# Design review: a minibinder against FitB

The target is the probable ribonuclease FitB from Pseudomonadota.

Target sequence: MYRYLFDTNIVSELYKLRNDKMDVNVRQWLRGVNPSQTNISCITLSEIKTGILLKARKDKEQSDRLNDWFENNVLKAYQTKAFVVNNDIALLASEYHIPNKMDLNDAYIAATAKYHNLILVTRNTKDFIRCDVRLFNPFETA

Starting binder sequence: MKMSKKNRKKLKKLLKKIDEGKGDAASALDFLNKTFGDDDDPEETQEAAKEIYEHLPESQKEWFTLFGYQ

Co-folded model of the target and the binder:
């Protein structure tokens, strides 16, 4: 059973797994985490790919490296298991816009974590405070 | 394919750290990137990666293969 839903920033940090530049707190936390406990939303796949496509406009070489990582690592890990936004998740996400509208993608990601009863792992726990989901920021010592 | 004496010594040092619980997927991938990759034979790198995989804890084996060395 999955335990963690990774936000886009967390998946992006996995790019640094191959070098000494990964955040030390995230690296330490990952020592106790198995990839089989983790999942993502299809929205996160879209956010990562969008960022890669936008990067090509300014640095084609880095964009190509990121796309190779995306296709060979991210998609291999998550493409067949990533959660889709079903009707129940979409309707739950709509509730998060009351009393104040939030980022659309964040609402879908929070609703996905809530629907599947997962811990939302994110650098930006403040953005999700009112979504009544369990939150964890691996960039901070706890 | 036979690994160099120098690289075998470095590998044994890493494997000992992993066995002592002081290694993870990140340190293993960093080791491979720093130790191999100049004009090294890809088979030497594959041999090292296979030994590292066998020594890593289960959770780190999956990080190592999915987001690192395949």
């Amino acid at each position: 059973m999955y335990r963690y839903l990774f936000d886009t920033n967390i998946v992006s940090e996995l790019y640094k797994l191959r070098n000494d530049k990964m955040d030390v707190n995230v690296r330490q936390w990952l020592r106790g985490v198995n990839p089989s406990q983790t999942n993502i939303s299809c929205i996160t796949l879209s956010e990562i790919k969008t960022g890669i496509l936008l990067k090509a406009r300014k640095d084609k070489e880095q964009s190509d490296r990121l796309n190779d990582w995306f296709e060979n690592n991210v998609l291999k890990a998550y493409q067949t298991k990533a959660f889709v936004v079903n009707n129940d998740i979409a309707l739950l996400a709509s509730e998060y816009h009351i009393p104040n509208k939030m980022d659309l993608n964040d609402a879908y990601i929070a609703a996905t974590a809530k629907y599947h009863n997962l811990i939302l792992v994110t650098r930006n726990t403040k953005d999700f405070i009112r979504c009544d989901v369990r939150l964890f920021n691996p960039f901070e010592t706890a | 394919m036979k690994m160099s004496k120098k690289n075998r010594k470095k590998l044994k040092k890493l494997l000992k750290k992993i066995d002592e619980g002081k290694g993870d997927a990140a340190s293993a991938l960093d080791f491979l990137n720093k130790t191999f990759g100049d004009d090294d034979d890809p088979e030497e790198t594959q041999e090292a990666a296979k030994e590292i995989y066998e020594h890593l804890p289960e959770s780190q084996k999956e990080w190592f293969t999915l987001f690192g060395y395949q």

Every structure and effect reported here rests on a computed prediction of the interface, not on measurement.

## 1. L29M, F67A, Q70M

The mutant combining L29M, F67A and Q70M comes out behind the starting design in the prediction. Originally, binder Leu29 in helix 2 rests against target Leu17 and Arg18, while Gln70 in the tail hydrogen-bonds to target Lys76. Phe67 in helix 4 covers target Leu14, Leu17, Asn73, Val74 and Ala77. The mutant cannot be placed reliably. Losing the ring may empty a largely hydrophobic patch, but no swap is isolated.

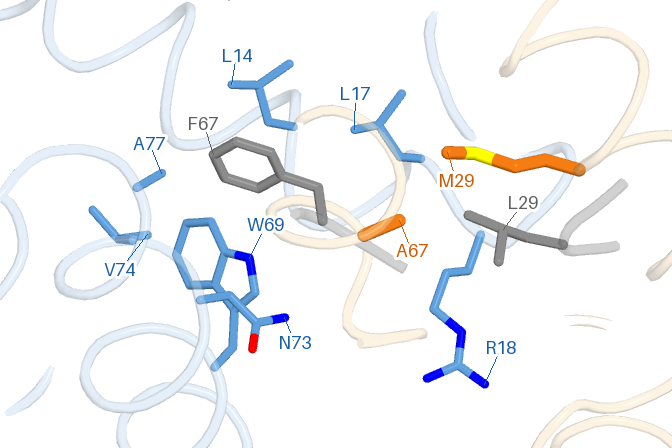
F67A and L29M near target Leu14, Leu17 and Arg18, with old side chains gray, new ones orange and target residues blue. These views use one predicted model apiece and draw its polar contacts as dashes; the text counts only contacts that most of the models share.

## 2. D30Y, S59I, Q60N

Together, D30Y, S59I and Q60N also fall behind. In the current lead, binder Asp30 in helix 2 sits near the like-charged target Asp20. In helix 4, Ser59 touches target Asn34, and Gln60 hydrogen-bonds to the backbone of target Leu30. A shorter asparagine might miss that bond, though the mutant's position is too uncertain to tell.

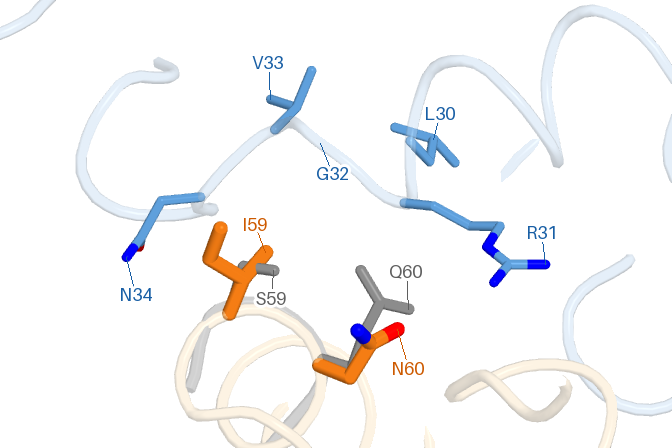
S59I and Q60N beside target Leu30 through Asn34.

## 3. K22E, D30N, Q60Y

The prediction puts K22E, D30N and Q60Y far behind. Binder Lys22, in a loop, only grazes target Arg31 beforehand, and no dependable arrangement emerges afterward. Any relief from neutralizing binder Asp30 is apparently outweighed, perhaps by a bulky ring replacing the hydrogen-bonding Gln60.

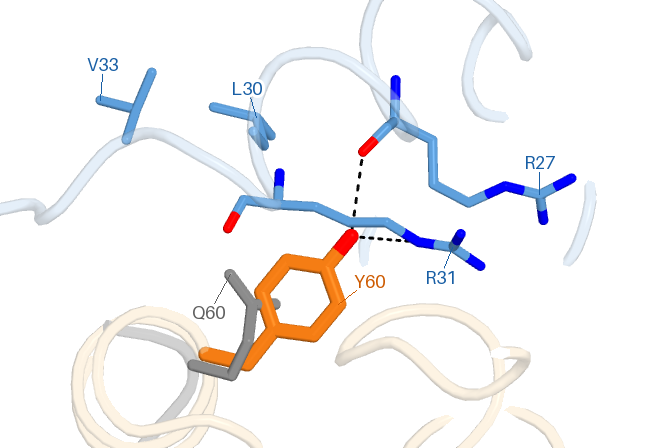
Q60Y with target Arg27, Leu30, Arg31 and Val33.

## 4. L29D, Q60I, F67M

With L29D, Q60I and F67M, the design comes out far behind. Its docking is unresolved, and each swap is a plausible cause. Aspartate brings charge beside target Leu17, isoleucine has no side-chain donor for the target backbone, and methionine gives up a broad aromatic face.

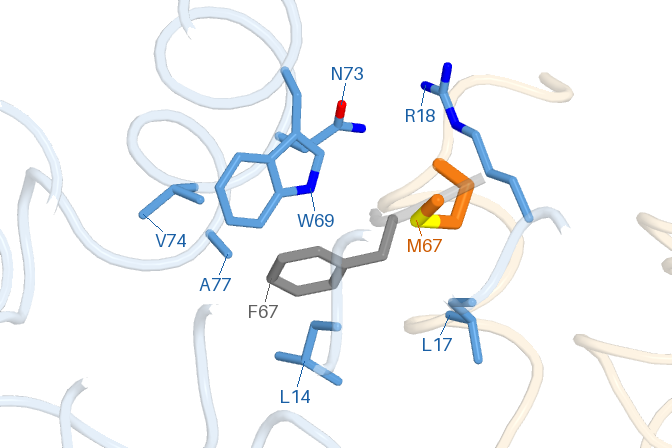
F67M laid onto the earlier pose, near target Leu14, Leu17, Val74 and Ala77.

## 5. G21W, K22E, S59K

G21W, K22E and S59K leave this mutant behind the starting design. The backbone of binder Gly21 originally hydrogen-bonds to target Arg31, and tryptophan could strain that loop. Lysine also adds length and charge where binder Ser59 meets target Asn34. Without a trustworthy complex, both explanations remain guesses.

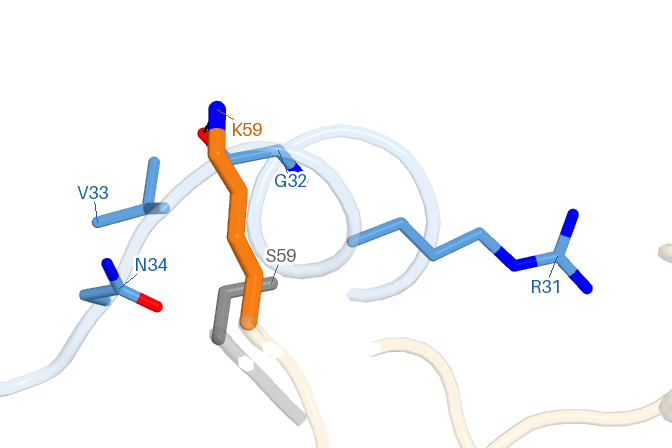
S59K beside target Arg31 through Asn34.

## 6. L29V

L29V comes out far ahead in the prediction and becomes the current lead. Leucine touches target Leu17 and Arg18, whereas valine keeps only Leu17, and the binder shifts. Binder Asp30 gains a salt bridge to target Arg27, Asn33 hydrogen-bonds to the backbone of target Leu17, and Ser59 meets target Pro35.

In exchange, binder Gly21 loses its hydrogen bond, and Asp24 gives up its bridge to target Arg27 and its packing against Arg31. The smaller, still hydrophobic side chain seems to let helix 2 settle more favorably.

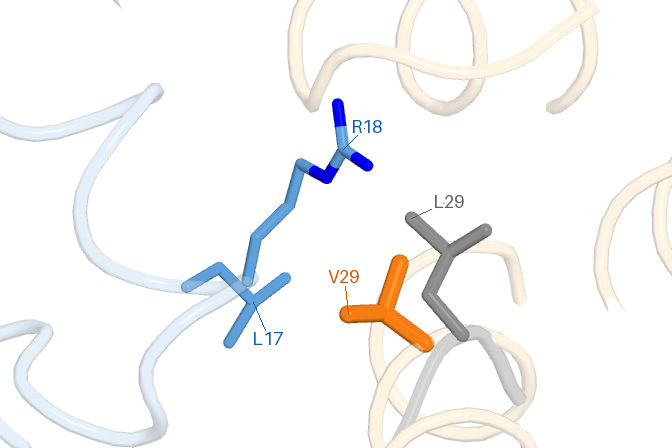
L29V with target Leu17 and Arg18.

## 7. Y69L

Y69L lands far behind the current lead. Binder Tyr69, in the tail, lies against target Arg18, while leucine merely brushes target Asn73. The binder moves, regaining some starting contacts but losing those that L29V brings to its Asp30, Asn33 and Ser59. A flat ring against arginine may help hold the newer pose.

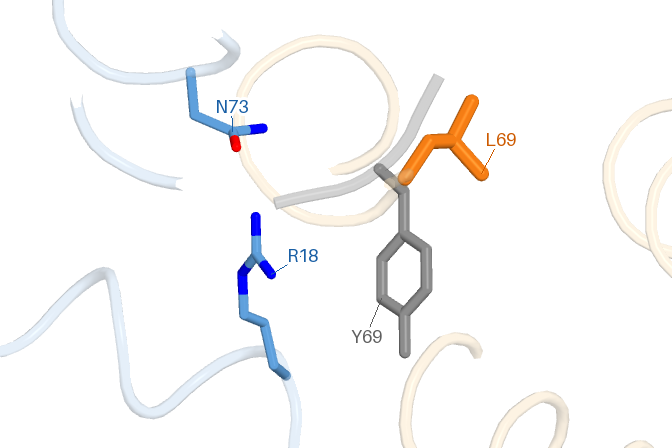
Y69L with target Arg18 and Asn73.

## 8. G68E

On its own, G68E comes out far behind. Binder Gly68 lies just past helix 4 and hydrogen-bonds through its backbone to target Arg18. The glutamate mutant finds no convincing placement. Although an acid near arginine looks attractive, this turn may need glycine's small size or backbone freedom.

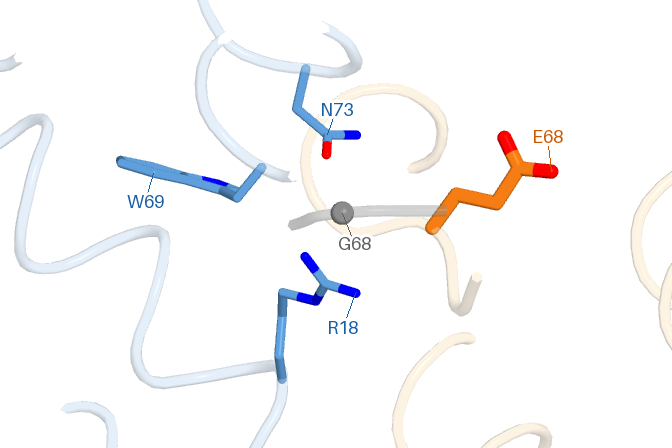
G68E near target Arg18, Trp69 and Asn73.

## 9. S59F

The S59F mutant trails the current lead in the prediction. Serine touches target Pro35, whereas phenylalanine reaches target Met1, Gly32, Val33 and Asn34. The binder shifts, losing its Asp30 salt bridge, its Asn33 hydrogen bond and its Trp63 packing against target Val33. Broader local contact appears to cost a better overall fit.

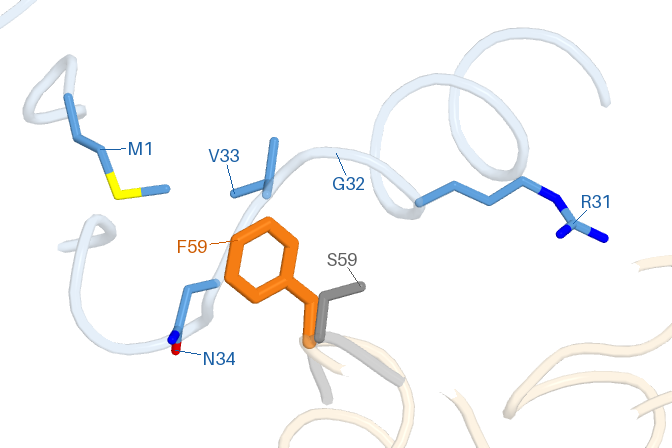
S59F, with the old binder laid onto the new pose, near target Met1, Gly32, Val33 and Asn34.

## 10. W63K, G68R, Q70M

Combining W63K, G68R and Q70M puts the design far behind. Binder Trp63 in helix 4 nestles among target Phe6, Leu14, Leu30, Val33 and Pro35 and hydrogen-bonds to the Val33 backbone. Lysine probably suits this greasy site poorly. However, the mutant has no reliable pose, and losing binder Gly68 or the bond from Gln70 to target Lys76 could also matter.

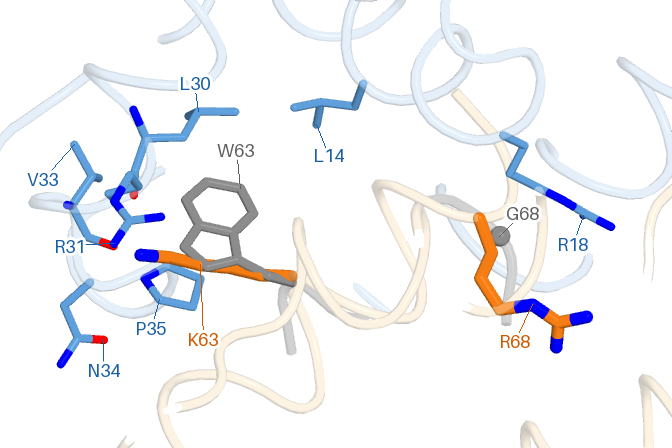
W63K and G68R laid onto the earlier pose, near target Leu14, Arg18, Leu30, Val33 and Pro35.

## 11. G68F

G68F finishes far behind in the prediction. Glycine's backbone bond to target Arg18 gives way to a complex too uncertain to read. Since an aromatic ring fares like an acid here, charge alone is unlikely to be the problem.

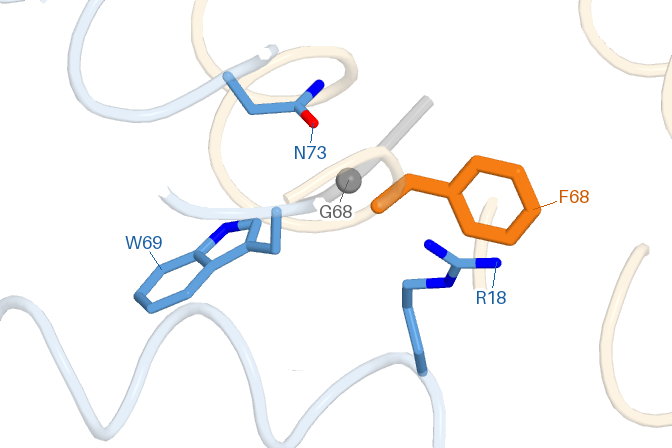
G68F laid onto the earlier pose, near target Arg18, Trp69 and Asn73.

## 12. G68A

The swap G68A also comes out far behind. Alanine loses the bond to target Arg18 and only skims target Leu17. The binder slips toward its starting contacts: its Val29 and Asn33 release target Leu17, and its Asp30 loses target Arg27. That one methyl group does so much suggests a need for glycine itself.

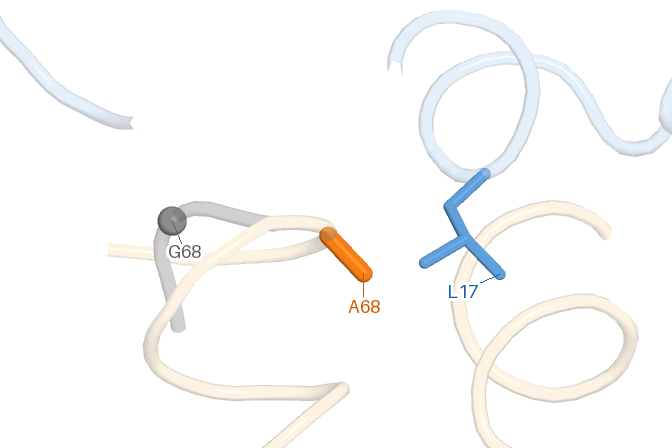
G68A near target Leu17, with the old binder laid onto the new pose.

## 13. S59L, F67D, G68Q

S59L, F67D and G68Q together fall far behind. In the current lead, binder Ser59 meets target Pro35, and Phe67 lies among target Leu14, Leu17, Met22 and Leu30, where burying aspartate should be costly. The mutant's placement is unclear, and replacing binder Gly68 could explain the result by itself.

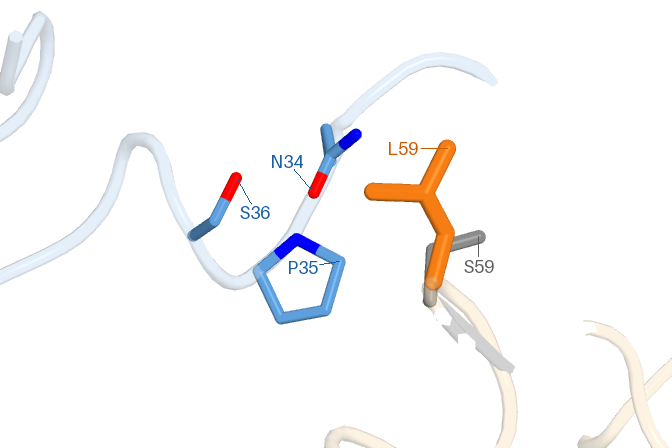
S59L laid onto the earlier pose, beside target Asn34, Pro35 and Ser36.

## 14. A26S, S59T, G68A

The prediction places A26S, S59T and G68A far behind. Binder Ala26 in helix 2 hardly reaches target Leu17 and Arg27, while serine contacts both and hydrogen-bonds to target Asp20. Binder Thr59 leaves target Pro35 for Val33, Asn34 and the Arg31 backbone. But binder Ala68 holds no lasting contact, and the shifted pose loses the bonds from Asp30 to target Arg27 and from Asn33 to target Leu17, as with G68A alone.

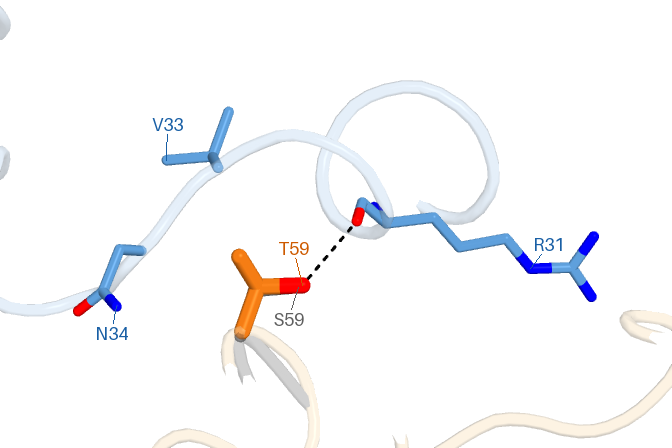
S59T, with the old binder laid onto the new pose, near target Arg31, Val33 and Asn34.

## 15. S27D, S59D, F67Y

With S27D, S59D and F67Y, the mutant comes out ahead, and all three join L29V in the current lead. Binder Ser27 in helix 2 only grazes target Arg27, whereas aspartate forms a salt bridge with target Arg31. Binder Asp59 stays against target Pro35, and Tyr67 keeps target Leu14, Leu17 and Met22 but not Leu30. The new charge pair is a plausible source of the gain, though the swaps are not tested separately.

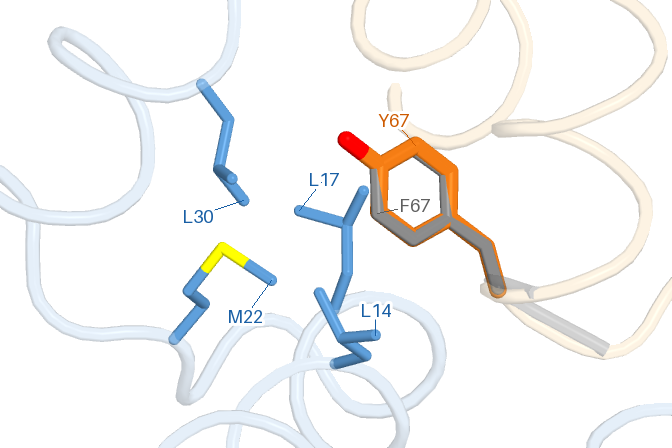
F67Y with target Leu14, Leu17, Met22 and Leu30.

## 16. M1S, A26S, T45I

M1S, A26S and T45I move the design ahead in the prediction and are carried forward. Where alanine makes only glancing contact, binder Ser26 hydrogen-bonds to target Arg27 through both backbone and side chain. Binder positions 1, at the N-terminus, and 45, in helix 3, have no persistent target contact before or after. Ser26 offers the visible explanation, but indirect effects of the other swaps remain possible.

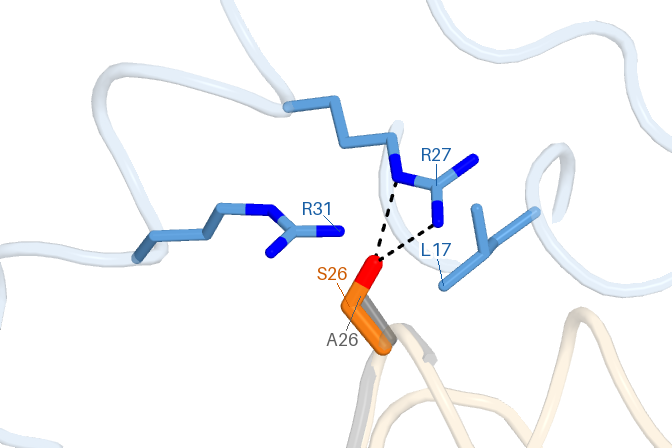
A26S with target Leu17, Arg27 and Arg31.

## 17. L66F

L66F comes out far behind the current lead. Binder Leu66 in helix 4 fits against target Leu14, Ala77 and Tyr78, with a backbone hydrogen bond to target Trp69. Phenylalanine keeps these and adds target Pro35, but binder Tyr69 loses its backbone bond to target Asn73. Crowding is possible, though the contacts do not fully explain so large a drop.

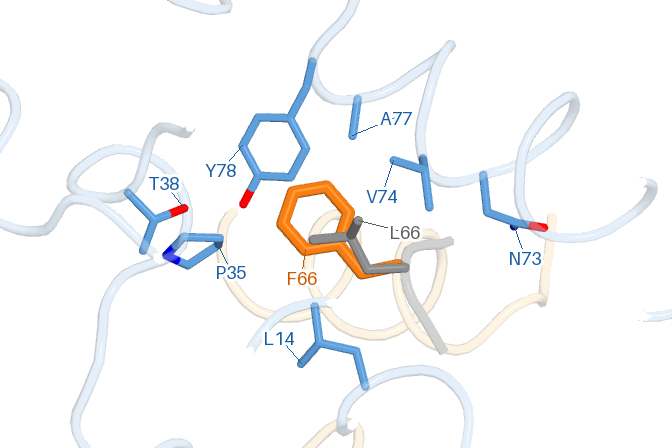
L66F among target Leu14, Pro35, Asn73, Ala77 and Tyr78.

## 18. N33Y, T65M, G68E

The mutant carrying N33Y, T65M and G68E falls far behind. Each swap replaces a hydrogen-bonding binder residue: Asn33 pairs with the backbone of target Leu17, Thr65 in helix 4 with target Asn73, and Gly68 with target Arg18. No credible pose results. G68E alone is already very damaging, so this says little about the other two.

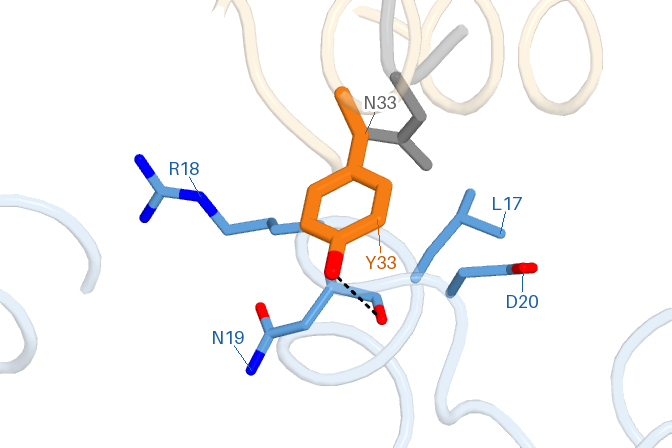
N33Y beside target Leu17 through Asp20.

## The resulting design

The best design is mutant 16, which carries M1S, A26S, S27D, L29V, T45I, S59D and F67Y. It comes out far ahead of the start, with a confidently predicted interface.

Final binder sequence: SKMSKKNRKKLKKLLKKIDEGKGDASDAVDFLNKTFGDDDDPEEIQEAAKEIYEHLPEDQKEWFTLYGYQ

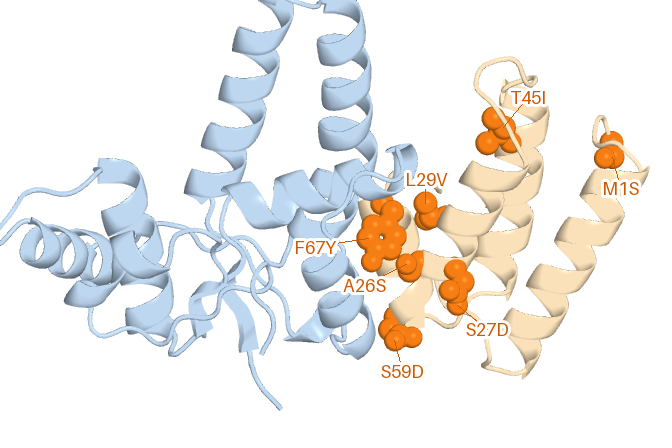
The whole final complex, with the target pale blue, the binder pale orange and side chains that differ from the start as orange spheres.

## What FitB wants from a binder

The predictions favor a hydrophobic face on binder helix 4. Trp63 sits among target Phe6, Leu30, Val33, Pro35 and Thr38, Leu66 meets target Leu14, Ala77 and Tyr78, and phenylalanine or tyrosine at 67 covers target Leu14, Leu17 and Met22. In the tail, single swaps support keeping binder Gly68 and Tyr69, both of which engage target Arg18.

On helix 2, they favor a compact valine at 29 against target Leu17, the only gain traced to one swap. Polar binder residues surround it: Ser26 and Asp30 engage target Arg27, Asp27 and the nearby loop's Asp24 pair with target Arg31, and Asn33 bonds to the target backbone.

The predictions argue against replacing binder Gly68, even with alanine, against leucine at 69, and against phenylalanine at 66 or at 59, where the small, polar serine and aspartate both fit. Charge at 29, 63 or 67 also looks unfavorable, although that evidence comes only from combined swaps. Extra local contact is best avoided when it costs the salt bridge and hydrogen bonds that accompany the favored pose.